# Nanobody edits against ribosome-binding factor A

The target is ribosome-binding factor A from Phycisphaerae.

Target sequence: MTQRTEQVASTLKRAVQEVLSRGIADPRVHGLITITRVEVSPDLANATVYCTVTPHKHEELSLHGLQSASRWIRRQVADKVRFRRMPQFRFRIDEQLLKQQEVLASIAEATREDERRANLKNKKEN

Starting nanobody, numbered sequentially along the chain: QLQLVESGGGLVQAGGSMRLSCAASGTMSDYVMGWHRQAPGKQRELVAKIFEEYTYYDDSVKGRFTISRDNTKNTVYLQMNSLKVEDTAVYYCAAYEAFVPYPAYWGQGTQVTVSS

Folding the sequences together gives this model.
Amino acid sequence: MTQRTEQVASTLKRAVQEVLSRGIADPRVHGLITITRVEVSPDLANATVYCTVTPHKHEELSLHGLQSASRWIRRQVADKVRFRRMPQFRFRIDEQLLKQQEVLASIAEATREDERRANLKNKKEN
Amino acid sequence: QLQLVESGGGLVQAGGSMRLSCAASGTMSDYVMGWHRQAPGKQRELVAKIFEEYTYYDDSVKGRFTISRDNTKNTVYLQMNSLKVEDTAVYYCAAYEAFVPYPAYWGQGTQVTVSS
């Protein structure tokens, strides 16, 4: 069951991303939409599709537009994959990933600052 | 089959205003409606689109252009204010089926020329 749901989730992540990469006509959906992970219920009836939207200002309306188009997206995905049962989709913003990215960006900036200071120190000594 | 006919184009001086209309041959309430434009030697580009109360504008026209629709008249409008020479193009009305990301129906276009 868990390995089955992980296989379904992995396949759905790729397929949904492929559908969205072509875009959606709904004017609420725009920006770069990245599918970050998919969670599938044990009975394979429901899938939660987590995404990020860049730039952030498009996030709320894009989420509403994606949810409005969820049945259409599901049909497009069904044409790409051959599941016996296609789960219903629910779209969510990946809040945990956004928080992790903010932490990593802060660490990366601090590292670049340390490197700049070290390079300036080495130049003066040479 | 949905037929789209644009009107209202012509010559206008920079800084001026112009309103384009697009008449549809049938009910358009279930379509995303849009305006695209093609300047000489360039690819056709999306200008604006509307579905229900929701709109989208290309950054180059945001704040200057307004898309609207009157479903009882099966008509879509593009109000263009503060026109610039770079807005010179053939403007096309378009309709999208369902959530398909490219139009299914196009009008024949109307020329807009902005002179300095």

All structures and outcomes here are computed rather than measured, reflecting how a prediction rates each variant's interface.

## Y102E

Replacing Tyr102 in the binder's CDR3 with glutamate is expected to help. The tyrosine has no stable partner on the target, whereas Glu102 forms a salt bridge with Arg22 on a target helix. Giving that positive charge a complement probably explains the gain, and the mutant becomes the parent sequence.

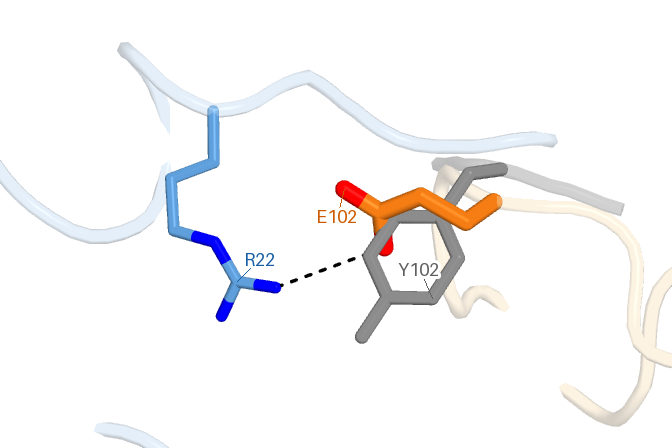
Y102E beside target Arg22, with the old side chain in gray, the new one in orange and the target in blue. In every panel, a dashed line is a polar contact in that particular model; a bond that most other predictions lack is treated as absent in the text.

## A98R

The calculation strongly favors A98R, also in CDR3. Ala98 only grazes target Ala25 and Trp72. The longer arginine makes a salt bridge with target Asp26 and a hydrogen bond to target Ser68, against which the binder's Phe99 now also rests. These gains appear to outweigh any repulsion from nearby target Arg28. Arg98 joins Glu102 in the parent sequence.

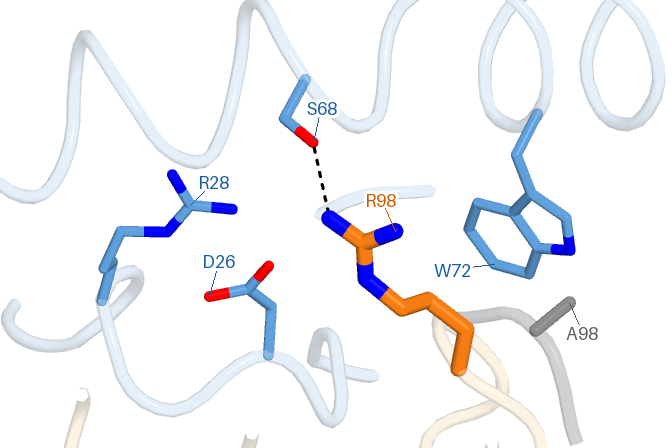
A98R with target Asp26, Arg28, Ser68 and Trp72.

## R98W

With tryptophan in place of Arg98, the mutant ranks far worse than the parent sequence. It cannot be placed reliably on the target, so its contacts are unknown. A bulky, neutral ring cannot reproduce the salt bridge to target Asp26, which is a plausible cause. Arg98 stays.

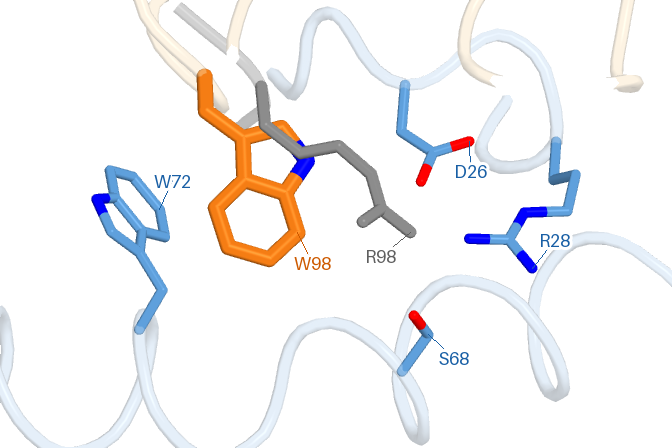
R98W among target Asp26, Arg28, Ser68 and Trp72.

## K49Y

K49Y, in CDR2, is predicted to be highly damaging and is set aside. Lys49 donates hydrogen bonds to the backbone of target Ile24 and Ala25 and lies against Ala25 and Pro27 in the same loop. The tyrosine mutant has no dependable binding geometry. A rigid phenol is presumably a poor substitute for a flexible chain whose amino group can reach two backbone carbonyls.

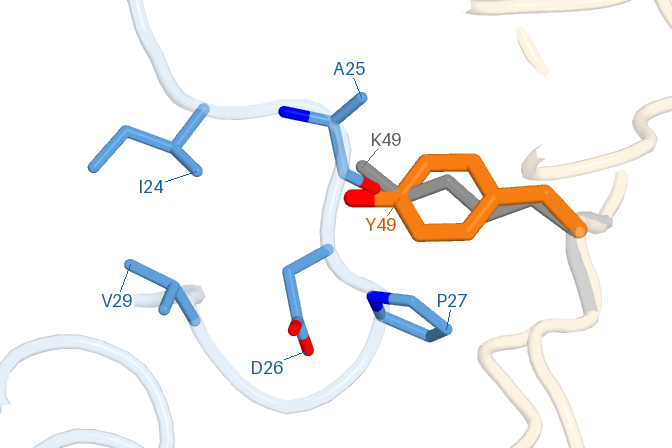
K49Y superimposed on the parent sequence's pose, with target Ile24, Ala25, Asp26, Pro27 and Val29.

## Y54M

Methionine at CDR2 position 54 is disfavored by the calculation. Tyr54 touches target Pro27, Arg28 and Leu61, while Met54 keeps the two loop residues but loses Leu61 on the helix. The broad aromatic ring may be better at spanning loop and helix, and the parent sequence retains it.

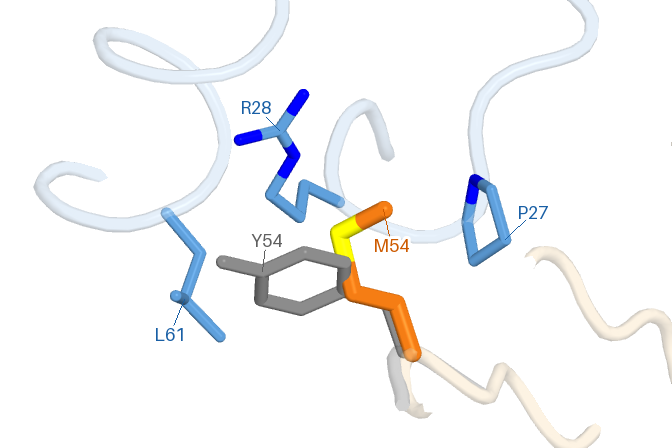
Y54M near target Pro27, Arg28 and Leu61.

## V100P

Changing Val100 to proline in CDR3 is predicted to be advantageous. Both residues sit against target Trp72, so the contacts alone do not explain the difference. One possibility is that proline restricts the backbone to a useful shape while still offering the indole a compact nonpolar surface. Pro100 is carried forward with Arg98 and Glu102.

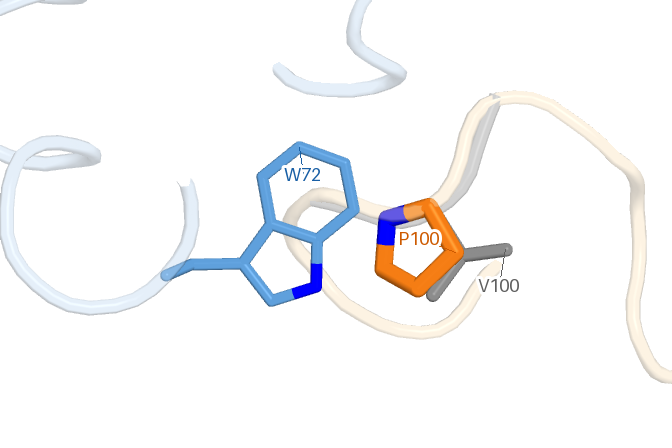
V100P next to target Trp72.

## R98D

R98D is expected to hurt badly and is not kept. In the current parent sequence, Arg98 holds target Asp26 through both a salt bridge and a backbone-to-backbone hydrogen bond. Asp98 makes only glancing contact with target Ala25 and Asp26, and the binder's Phe99 loses its packing with target Ile24 and Asp26. Placing one carboxylate near another probably replaces attraction with repulsion and unsettles the neighboring residue.

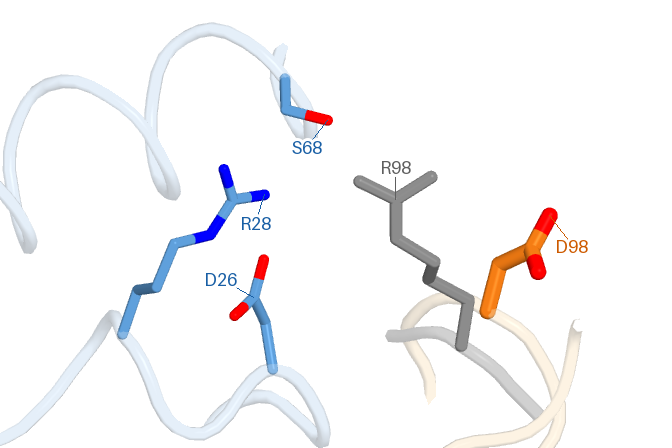
R98D with target Asp26, Arg28 and Ser68.

## P100A

The P100A mutant ranks worse, so proline remains. Ala100 gives up the contact with target Trp72 and instead forms a backbone hydrogen bond with target Ala25, while binder Tyr54 picks up target Pro27. These additions seem insufficient to offset the loss of proline's packing and rigidity.

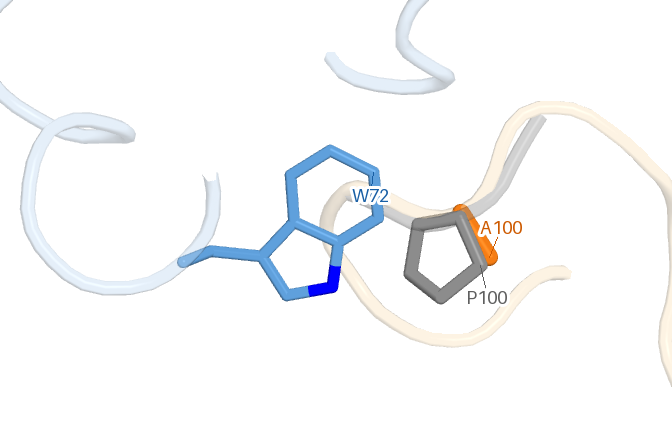
P100A beside target Trp72.

## V32A

Shortening Val32 to alanine in CDR1 is strongly disfavored by the calculation. Valine fits against target Ala25 and Pro27, but alanine scarcely reaches Ala25. Elsewhere, binder Lys49 loses its packing with target Ala25, and target Asp26 loses both its salt bridge to binder Arg98 and its contact with binder Phe99. This suggests that valine's branched side chain helps seat the target loop for other residues to grip. Val32 is retained.

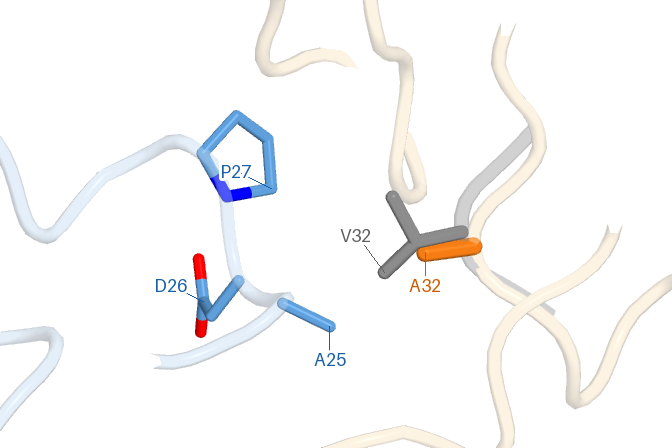
V32A alongside target Ala25, Asp26 and Pro27.

## P100L

Leucine at binder position 100 is predicted to be very damaging. Like proline, it contacts target Trp72, and binder Tyr54 gains target Pro27. However, binder Lys49 loses its hydrogen bond to target Ile24, and binder Arg98 loses both its backbone bond and its salt bridge to target Asp26. Accommodating the larger side chain may pull these polar partners out of alignment. The edit is dropped.

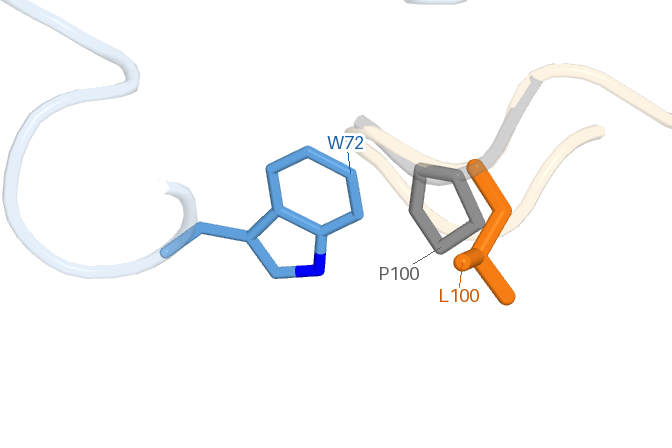
P100L with target Trp72.

## K49V

K49V ranks far below the parent sequence, which keeps its lysine. The prediction yields no trustworthy arrangement of the complex. Valine is short and lacks a side-chain donor, so the likely problem is that it cannot supply the hydrogen bonds to the backbone of target Ile24 and Ala25.

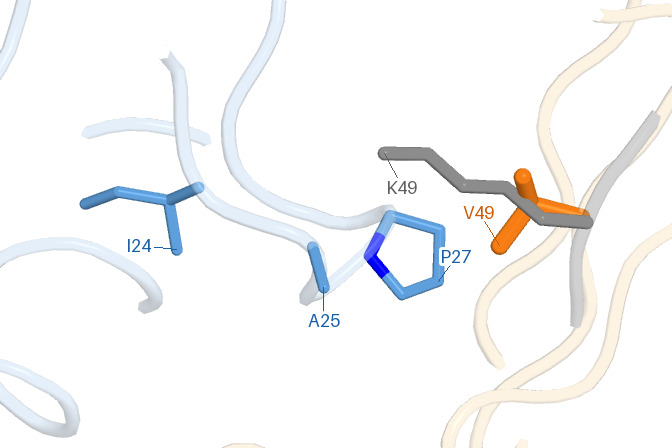
K49V overlaid on the parent sequence's pose, showing target Ile24, Ala25 and Pro27.

## Y56S

Serine in place of CDR2 Tyr56 is predicted to be tolerated, with essentially no change in rank. Tyrosine contacts target Pro27 and His30, whereas serine touches only Pro27, and binder Lys49 also loses its packing against that proline. The aromatic ring and its reach to His30 therefore appear dispensable. With no gain from the edit, the parent sequence is unchanged.

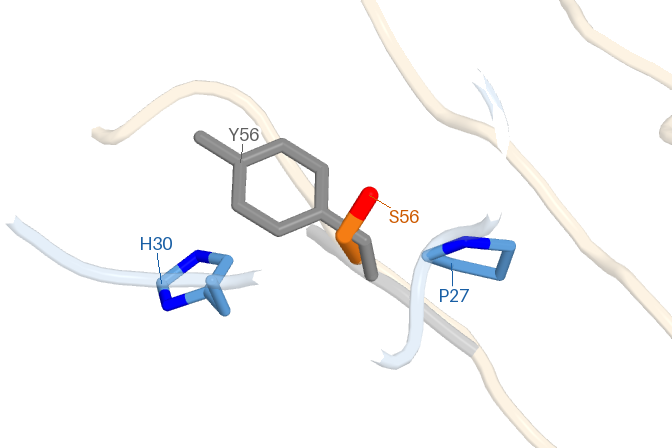
Y56S near target Pro27 and His30.

## F99Q

The CDR3 edit F99Q is expected to hurt. Phe99 nestles between Ile24 and Asp26 on the target loop and Ser68, Ala69 and Trp72 on a target helix, with a backbone hydrogen bond to target Ala25. Glutamine preserves that bond but packs only with Ala69 and Trp72, and the salt bridge from binder Arg98 to target Asp26 disappears. A flexible amide probably fills this largely nonpolar space less well than a phenyl ring. Phe99 stays.

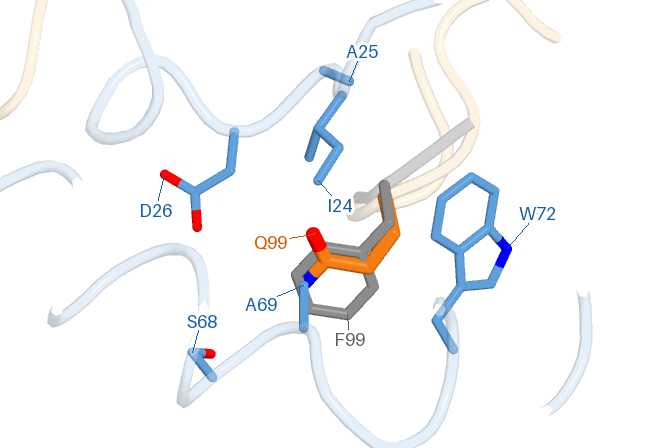
F99Q amid target Ile24, Ala25, Asp26, Ser68, Ala69 and Trp72.

## P100G

The calculation disfavors P100G, and it is not adopted. Position 100 loses its contact with target Trp72. Gly100 forms a backbone hydrogen bond with target Ala25, but binder Phe99 loses its own, while binder Tyr54 gains target Pro27. As with alanine, a smaller and more flexible residue seems to support this part of CDR3 less well than proline.

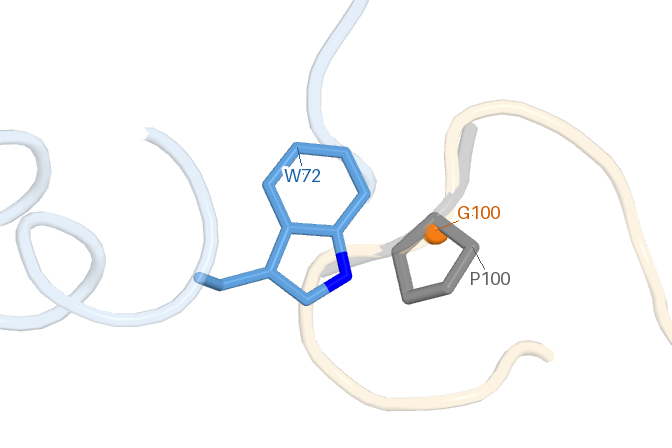
P100G next to target Trp72.

## K49I

Isoleucine at binder position 49 is expected to hurt severely, leaving Lys49 in place. The mutant's placement is too uncertain to assign contacts. Tyrosine, valine and isoleucine all offer nonpolar surface and all fare much worse, which points to lysine's charged tip and its bonds to the backbone of target Ile24 and Ala25 as the important feature.

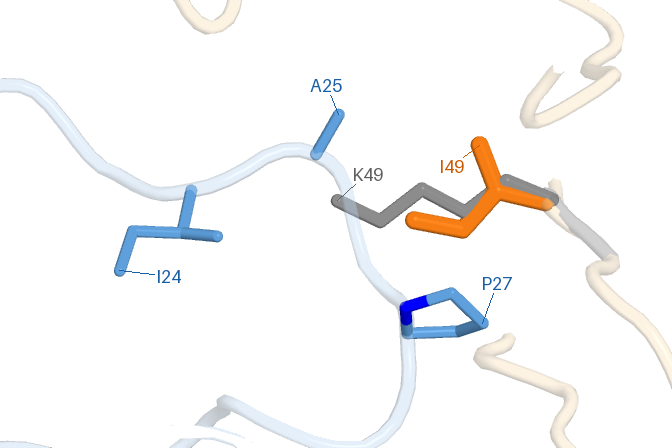
K49I mapped onto the parent sequence's pose, with target Ile24, Ala25 and Pro27.

## P101T

With threonine replacing CDR3 Pro101, the mutant ranks worse. Proline lies against target Arg22, Gly23 and Trp72. Threonine keeps Gly23 and adds target Ile24, but loses Arg22 and Trp72. The ring may both shape CDR3 and present a better surface to those two large side chains, and Pro101 is kept.

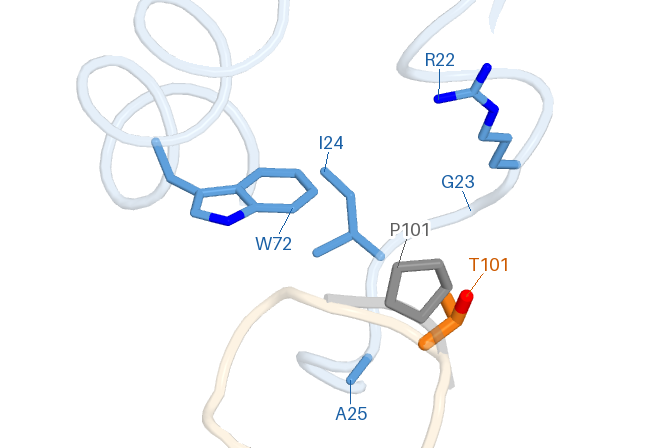
P101T with target Arg22, Gly23, Ile24, Ala25 and Trp72.

## A98R/V100P/Y102E

The best design overall carries A98R/V100P/Y102E. It ranks far better than the starting nanobody, and its interface is predicted with confidence.

Final sequence: QLQLVESGGGLVQAGGSMRLSCAASGTMSDYVMGWHRQAPGKQRELVAKIFEEYTYYDDSVKGRFTISRDNTKNTVYLQMNSLKVEDTAVYYCAAYERFPPEPAYWGQGTQVTVSS

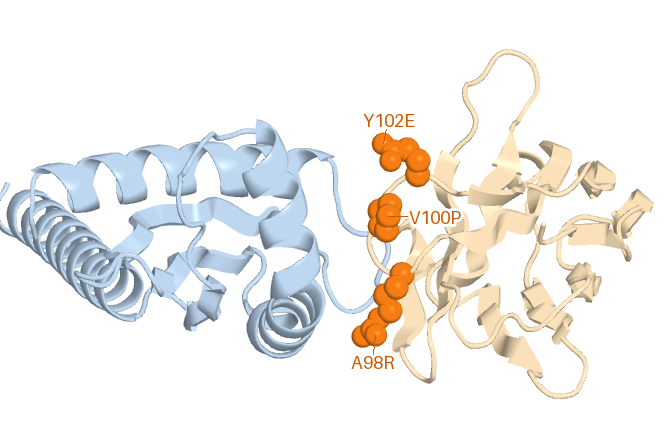
The whole final complex, with the target in pale blue, the binder in pale orange and the side chains of A98R/V100P/Y102E as orange spheres.

## What the target wants from a binder

The predictions favor a binder that grips the target loop from Gly23 to Arg28 while covering the helical surface around Trp72. On the loop side, they favor binder Lys49 for donating hydrogen bonds to the backbone and Val32 for nonpolar packing against target Ala25 and Pro27. Binder Tyr54, which extends to target Leu61, is preferred over methionine. Binder Phe51 and Tyr96 also touch the loop, though no edit tests them, and Tyr56 can shrink to serine at little predicted cost.

In CDR3, the calculation favors a long, positive Arg98 opposite target Asp26, an aromatic Phe99 between loop and helix, and compact, rigid prolines at 100 and 101 against target Trp72. Glutamate is preferred over tyrosine at 102, although its salt bridge to target Arg22 is not among the final design's contacts, so its lasting role is less certain.

The edits most strongly disfavored are tyrosine or branched hydrophobic residues at binder position 49, aspartate or tryptophan at 98, alanine at 32 and leucine at 100. Smaller predicted penalties argue against alanine or glycine at 100, glutamine at 99 and threonine at 101. Several of these edits also break contacts made by other residues, so a candidate is best judged on whether it preserves the Lys49 and Arg98 bonds to the target loop as well as on its own fit.